# Mutating a minibinder against glutathione peroxidase

The target is a glutathione peroxidase from seed plants (Spermatophyta).

Target sequence: MAAASSATSVHDFTVKDASGKDVDLSVYKGKVLLIVNVASQCGLTNSNYTELSQLYPKYKDQGFEILAFPCNQFGGQEPGTNDEIVQFACTRFKAEYPIFDKVDVNGNNVSPLYKFLKSSKGGFFGDSIKWNFSKFLVDKEGHVVDRYAPTTSPMSIEKDIKKLL

Starting binder sequence: DEEDEERISRREAQEIVDEADEMIEQIRELIRNGKLKVDAEKLAKAERIMERIVEYLKEKKDSGYFNIKYLERLFNRLMKLLF

Here is the predicted structure of the unmutated complex.
Amino acid sequence: MAAASSATSVHDFTVKDASGKDVDLSVYKGKVLLIVNVASQCGLTNSNYTELSQLYPKYKDQGFEILAFPCNQFGGQEPGTNDEIVQFACTRFKAEYPIFDKVDVNGNNVSPLYKFLKSSKGGFFGDSIKWNFSKFLVDKEGHVVDRYAPTTSPMSIEKDIKKLL
Amino acid sequence: DEEDEERISRREAQEIVDEADEMIEQIRELIRNGKLKVDAEKLAKAERIMERIVEYLKEKKDSGYFNIKYLERLFNRLMKLLF
């Protein structure tokens, strides 16, 4: 009996945008992606959003995209609605990259995308997402090539992004 | 119940040590450069947790086994304390 095909690429997934509409991630074929779980009320919020907004304009026209997924699982630090989250990121930090519907990144209700990301690249000790602002780097074919801890600044990832462009 | 130690290769053990050391240095840099403000009580607790992680990794790096759940608990306590 043939088993169902397992996903091999982030492009195989559909997620919801901030308004609840489906987004087929195949629209990002050919782009290098930085996928980040975000929160508005974390000690890492200001530095990460500031640097994501520095990084994105430099490379967006060269096929770089940031996909931000709000998550409330770490300290309850993302309690707002999608609209409040988007307004916060856009007005405070000039976020121009997509911010999606809030998701779970661990547990029984984990986003299928995050289940795939975690299975593709484990953390430094275990697969679970450890805190807000964990990052996954994805190549143009949709393969997860690296994973970064919450404490790794977005600008420190710039060298790895440039290698994949 | 069963011990949570997991068999790991020597390469994997070194990767865990290197990544933990890097994370700890990044936390110290955030505190040093003022991007993370912690009071003295929180700082003392955070330093004890980081020291325990380093000592555990030093003790276990050549054994072929790590208790990944224990490391995750220490890390989660550290992140919750600081962030």

All structures and outcomes described here are model predictions, and none was measured in an experiment.

## Candidate 1: I16M/M23I/K69P

I16M/M23I/K69P comes out ahead of the starting design in the prediction. In the binder's first helix, I16 only grazes target F124, whereas the longer methionine rests against target F125. Position 23 keeps its contact with target F124 and trades T151 for A149. Position 69, in helix 3, has no lasting target contact before or after. Better nonpolar cover for F125 is a plausible reason, but the credit cannot be assigned to one mutation. This becomes the working design.

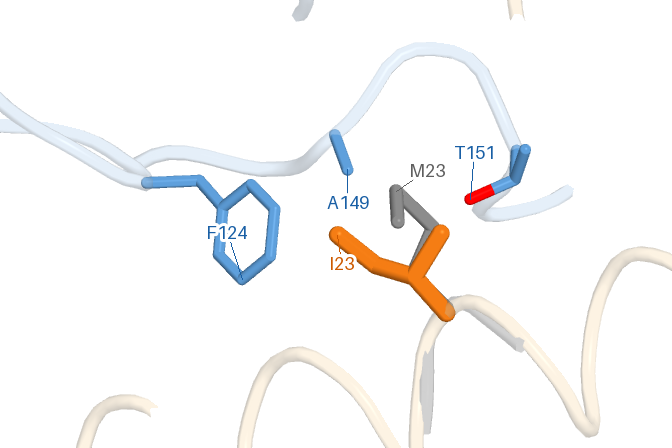
M23I beside target F124, A149 and T151, with the old side chain gray, the new one orange and target residues blue. Throughout, dashed lines are the polar contacts of just the one model drawn; the text follows the consensus of the predictions, so the two can differ.

## Candidate 2: L71R

L71R ranks far lower than the working design. The leucine in helix 3 lies against target F125. Arginine keeps that contact, reaches target F124 and hydrogen-bonds to its backbone, but binder F83 loses its backbone hydrogen bond to target G43. Placing a charge among aromatic rings probably costs more than the new bond returns. L71 stays.

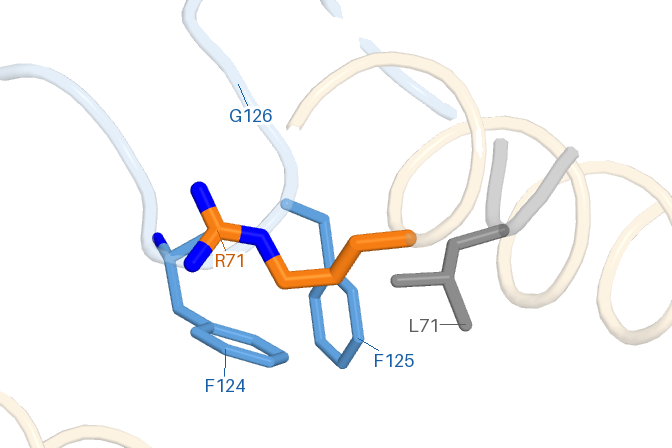
L71R with target F124, F125 and G126.

## Candidate 3: M16L

M16L leaves the ranking about level. Methionine contacts target F125, while leucine contacts both F124 and F125. Either nonpolar side chain seems to suit these rings, and the added contact brings no evident advantage. The working design keeps M16.

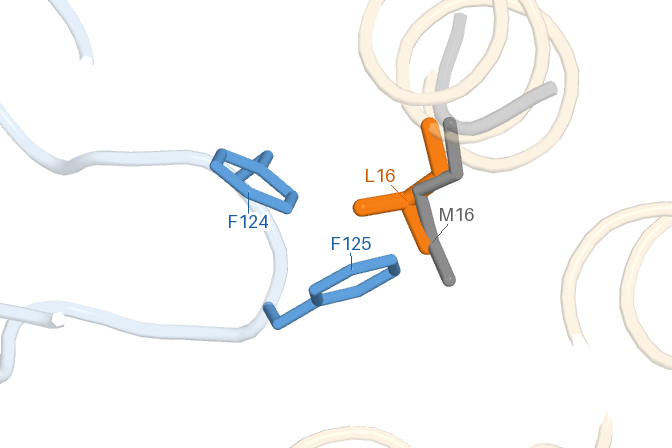
M16L next to target F124 and F125.

## Candidate 4: I27H

With I27H, the binder falls far behind in the prediction. I27 in helix 1 sits against target T151, but the histidine variant cannot be placed reliably on the target, so its contacts are unknown. A polar ring may fit poorly in a space suited to an aliphatic side chain. The mutation is dropped.

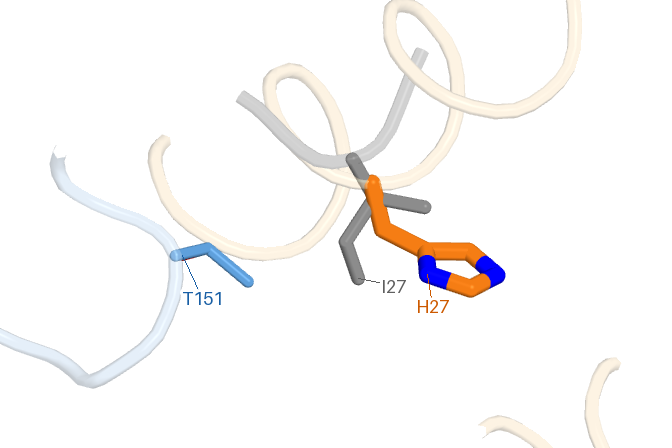
I27H with target T151.

## Candidate 5: I27T/L36V/L71V

I27T/L36V/L71V ranks about even with the working design. T27 only brushes target T151, which isoleucine contacted more fully. In the loop after helix 1, V36 similarly loosens the contact with target G43. V71 still meets target F125, now joined by binder A20. The smaller side chains appear tolerated together, although opposing effects could be cancelling. The combination is not adopted.

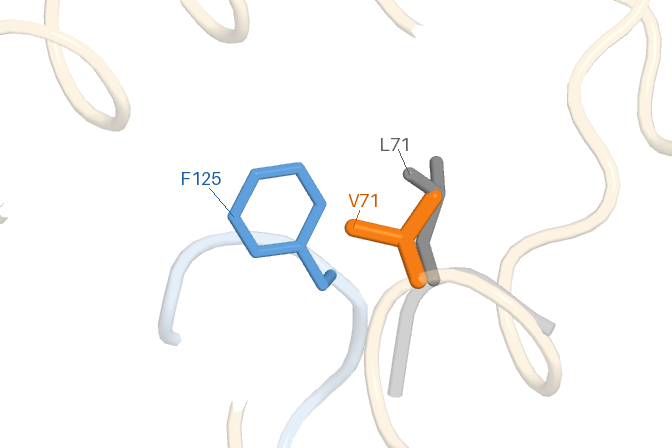
L71V against target F125.

## Candidate 6: Q26D

Q26D makes no clear difference to the ranking. From helix 1, glutamine touches and hydrogen-bonds to target T151 and T152. The shorter aspartate loses both bonds and touches only T151. Meanwhile, binder E72 gains contact with target K130, and binder F83 with target G43. The hydrogen bonds may be dispensable, or these gains may offset their loss. Q26 remains.

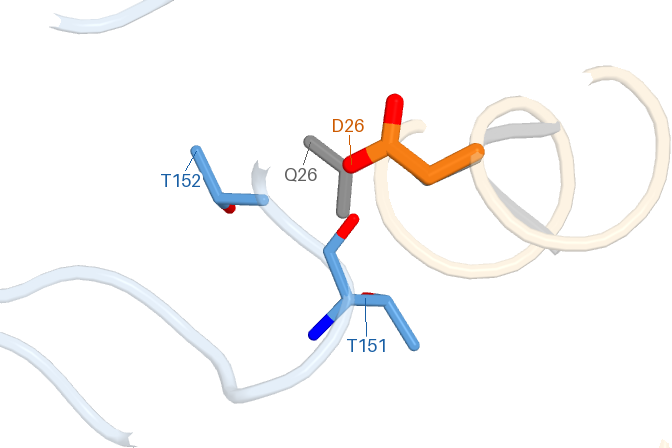
Q26D beside target T151 and T152.

## Candidate 7: L36V

On its own, L36V ranks higher. Leucine touches target G43, whereas valine has no persistent target contact. Binder F83 now meets G43 and leaves target W131, binder A20 gains target F125, and the salt bridge from binder K35 to target E51 is lost.

The smaller loop residue may let the binder's C-terminus settle differently. The result also suggests that I27T, L71V or both masked a benefit in candidate 5. V36 enters the working design.

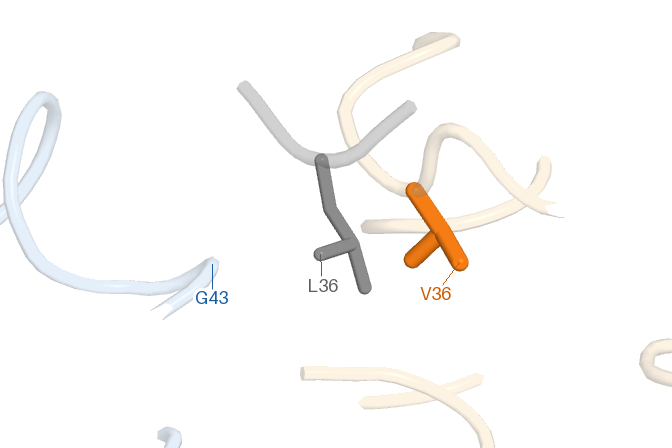
L36V near target G43.

## Candidate 8: I23L/I53L/F83E

I23L/I53L/F83E comes out far behind. In the working design, I23 contacts target F124 and A149, and I53 in helix 2 contacts target F125. The binder's terminal F83 lies against target G43 and L44, with its backbone hydrogen-bonded to G43 and Q77. The variant has no dependable predicted placement. Putting a carboxylate in place of an aromatic ring beside L44 is a likely liability, but neither leucine can be ruled out. All three are discarded.

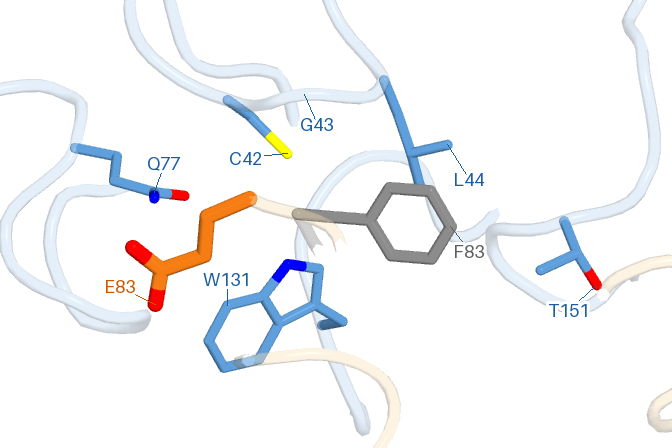
F83E with target C42, G43, L44, Q77, W131 and T151.

## Candidate 9: A20K

A20K ranks lower than the working design. Both alanine and lysine touch target F125 from helix 1, so the contacts do not explain the decline. A long, charged side chain may be awkward so close to the ring. A20 is retained.

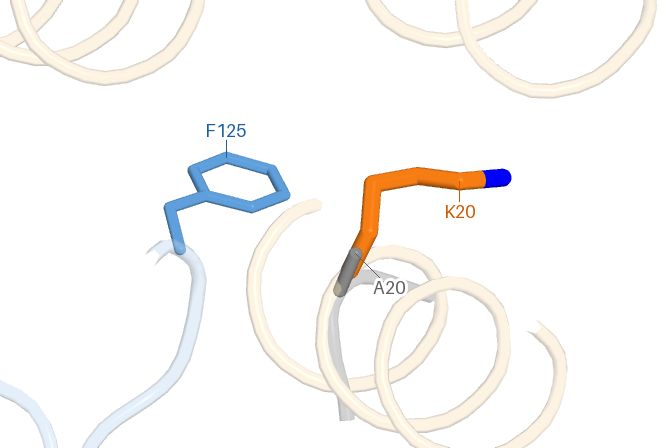
A20K beside target F125.

## Candidate 10: F75L

The prediction puts F75L roughly on a par with the working design. In helix 3, phenylalanine spans target F124, F125 and K130, and leucine keeps the last two. Binder A20, I23 and I53 also lose contacts with the target's phenylalanine pair, while binder K35 regains its salt bridge to target E51. An aromatic ring seems unnecessary here, but with no net gain, F75 stays.

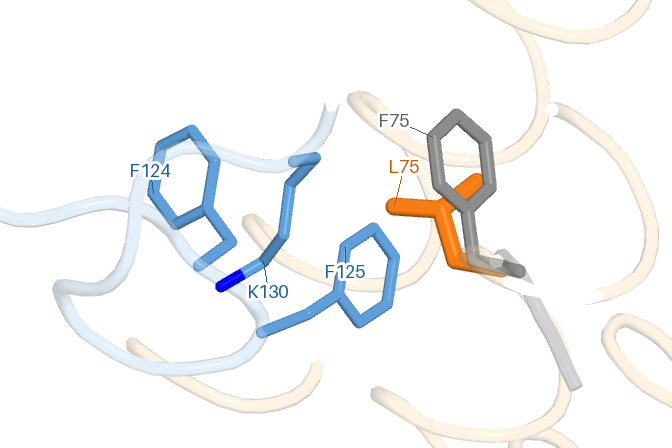
F75L with target F124, F125 and K130.

## Candidate 11: E72R/F75Q/F83W

E72R/F75Q/F83W drops far down the ranking. Binder E72 had formed a salt bridge with target K130 and a hydrogen bond with S128, binder F75 had covered target F124 and F125, and binder F83 had met target G43 and L44. No trustworthy arrangement emerges for the new complex. Arginine could repel K130, glutamine removes nonpolar surface, and tryptophan may be too large, but these possibilities cannot be separated. The working design is unchanged.

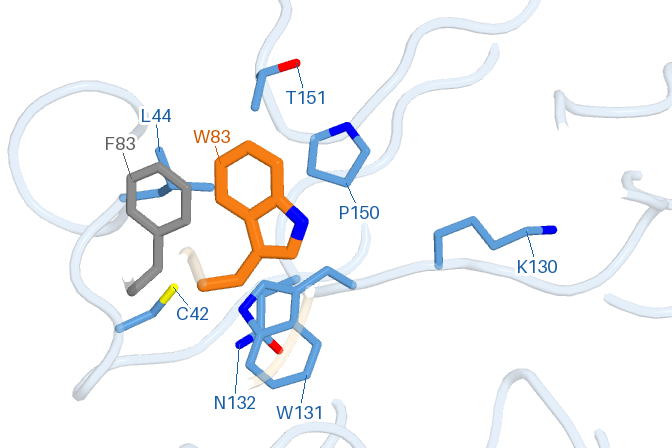
F83W, overlaid on the earlier design's pose, with target C42, L44, K130, W131, N132, P150 and T151.

## Candidate 12: A20P/M79Y/F83L

A20P/M79Y/F83L comes out behind in the prediction. Binder position 20 switches from target F125 to F124, and position 79 keeps target W131 but loses P150. L83 preserves the terminal backbone hydrogen bonds and touches target L44 and W131. The binder also shifts, so that its I8 and A13 meet target F124 in place of E19 and I23. Proline may distort helix 1, though its effect is not isolated. None of the three is kept.

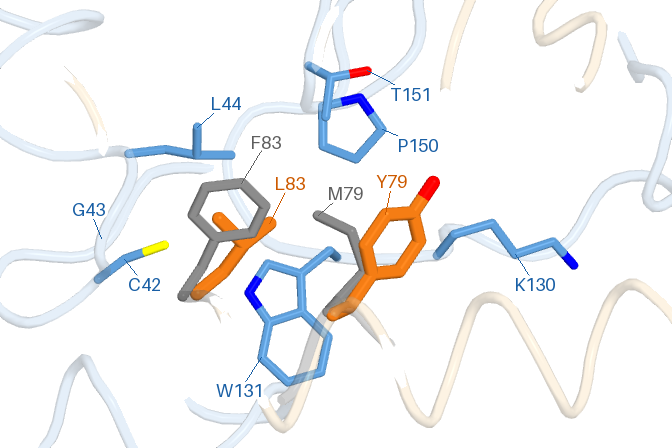
F83L and M79Y with target C42, G43, L44, K130, W131, P150 and T151.

## Candidate 13: M79F

M79F moves ahead of the working design. Near the end of helix 3, methionine contacts target W131 and P150. Phenylalanine keeps both and adds target K130. A broad, rigid ring plausibly suits the surface formed by tryptophan, proline and the aliphatic part of lysine. Contacts around target F124 and F125 also redistribute, with gains for binder E15 and E19 and losses for I23, I53 and F75. F79 is carried forward.

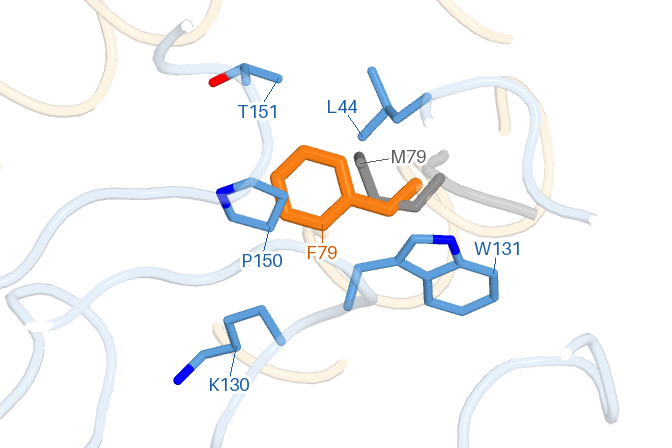
M79F among target L44, K130, W131, P150 and T151.

## Candidate 14: Q26Y

Q26Y ranks far lower. Tyrosine still touches target T151 but loses glutamine's hydrogen bonds to T151 and T152. Binder L30 also leaves T151, and binder K35 leaves target S47 and E51. Aspartate lost the same hydrogen bonds without a clear penalty in an earlier working design, so the likelier cause is a bulky ring disturbing nearby contacts. Q26 stays.

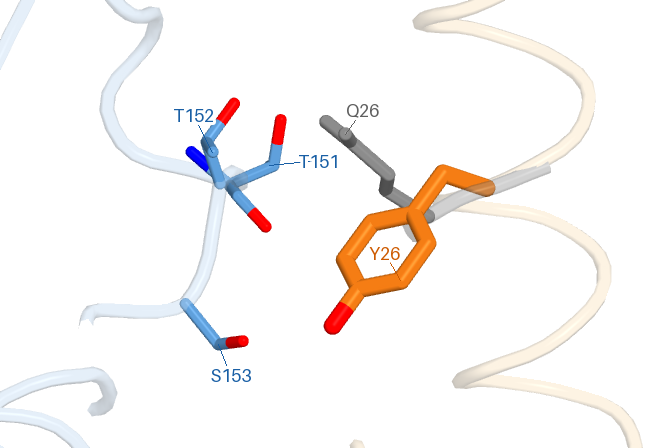
Q26Y beside target T151, T152 and S153.

## Candidate 15: V36M/L57W/F83M

The prediction places V36M/L57W/F83M far behind. M36 only skims target L44, and W57 in helix 2 loses leucine's faint contact with target F125. M83 retains the backbone hydrogen bonds and contacts with target L44 and W131, but loses T151. Binder E15, M16 and E19 each give up a contact with the target's phenylalanine pair, while I23, F75 and F79 gain one. Added bulk or the missing terminal ring could be responsible. The set is rejected.

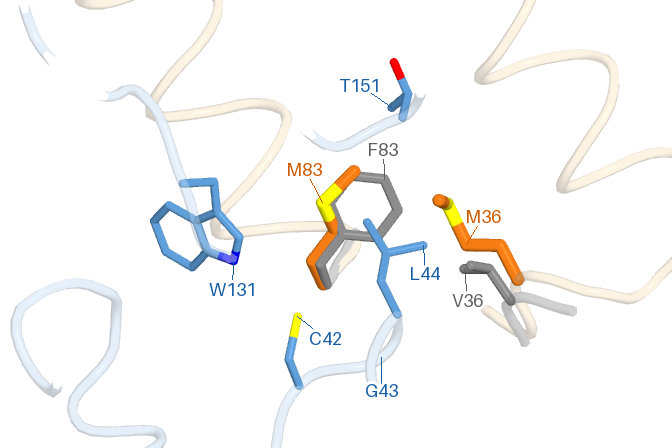
F83M and V36M with target C42, G43, L44, W131 and T151.

## Candidate 16: L57N

L57N comes out behind the working design. Leucine's marginal contact with target F125 disappears, as do binder K35's contacts with target S47 and E51. With so little direct contact at stake, leucine may mainly support the binder's helical packing, a role for which polar asparagine is poorly suited. L57 is kept.

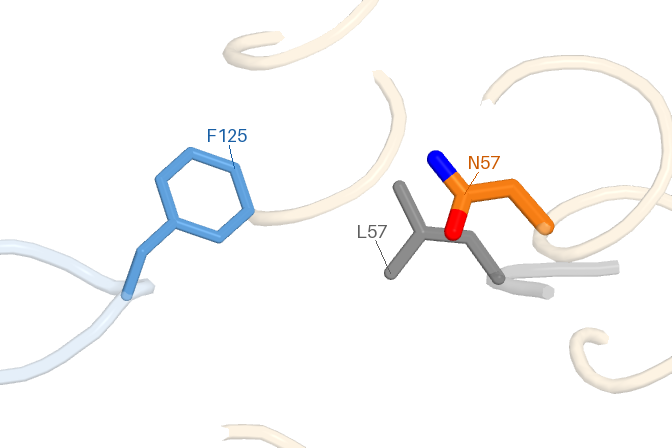
L57N near target F125.

## Candidate 17: E25R

E25R leaves the ranking essentially unchanged. Neither side chain makes a consistent target contact from this helix 1 position, which probably explains why reversing the charge matters little. The working design keeps E25.

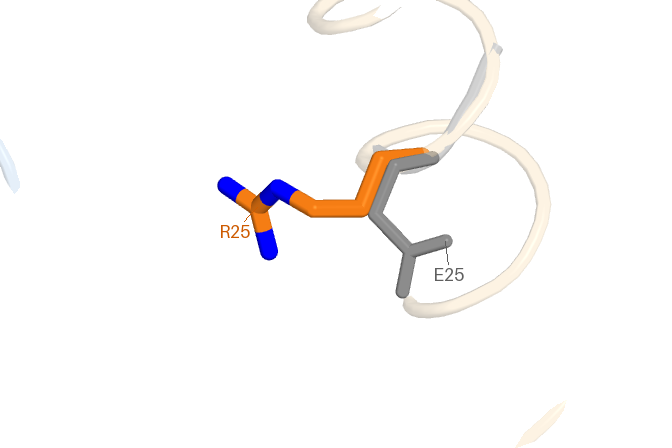
E25R, with no target residue close enough to be drawn.

## The final design: I16M/M23I/L36V/K69P/M79F

The best design is candidate 13, which also carries the mutations from candidates 1 and 7. It ranks far higher than the start, and its interface is predicted with confidence.

Final binder sequence: DEEDEERISRREAQEMVDEADEIIEQIRELIRNGKVKVDAEKLAKAERIMERIVEYLKEKKDSGYFNIPYLERLFNRLFKLLF

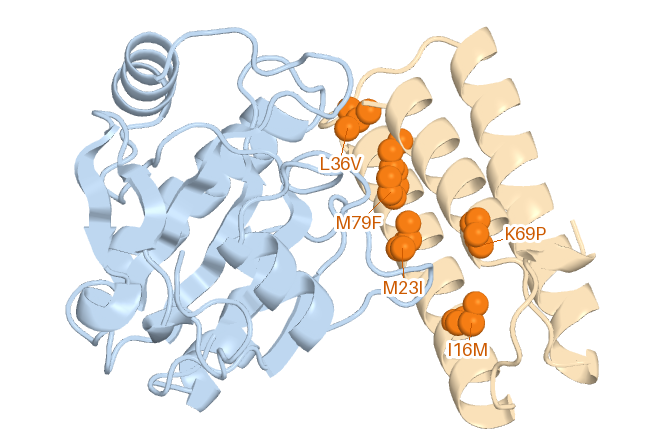
The final complex, with the target pale blue, the binder pale orange and side chains that differ from the start shown as orange spheres.

## What the predictions favor against this target

Around target F124 and F125, the predictions favor nonpolar cover from binder M16, I68, L71 and F75, flanked by E15 and E19. Leucine serves about equally at 16 or 75. Positive charges at 20 or 71 are disfavored, even when they preserve contacts. Nearby, binder E72 provides an acidic partner for target K130 and S128, although its contribution is never tested alone.

At target K130, W131 and P150, phenylalanine ranks above methionine at binder position 79. Binder F83 extends this aromatic surface to target L44, W131 and T151, while its backbone bonds to G43 and Q77. Every candidate replacing F83 ranks lower, but each carries other mutations, so keeping it is a cautious inference.

Near target T151 and T152, the predictions favor modest size: glutamine or aspartate over tyrosine at binder position 26, and isoleucine over histidine at 27. At the binder's margins, they prefer valine to leucine at 36 and leucine to asparagine at 57, even though these positions have little direct contact with the target.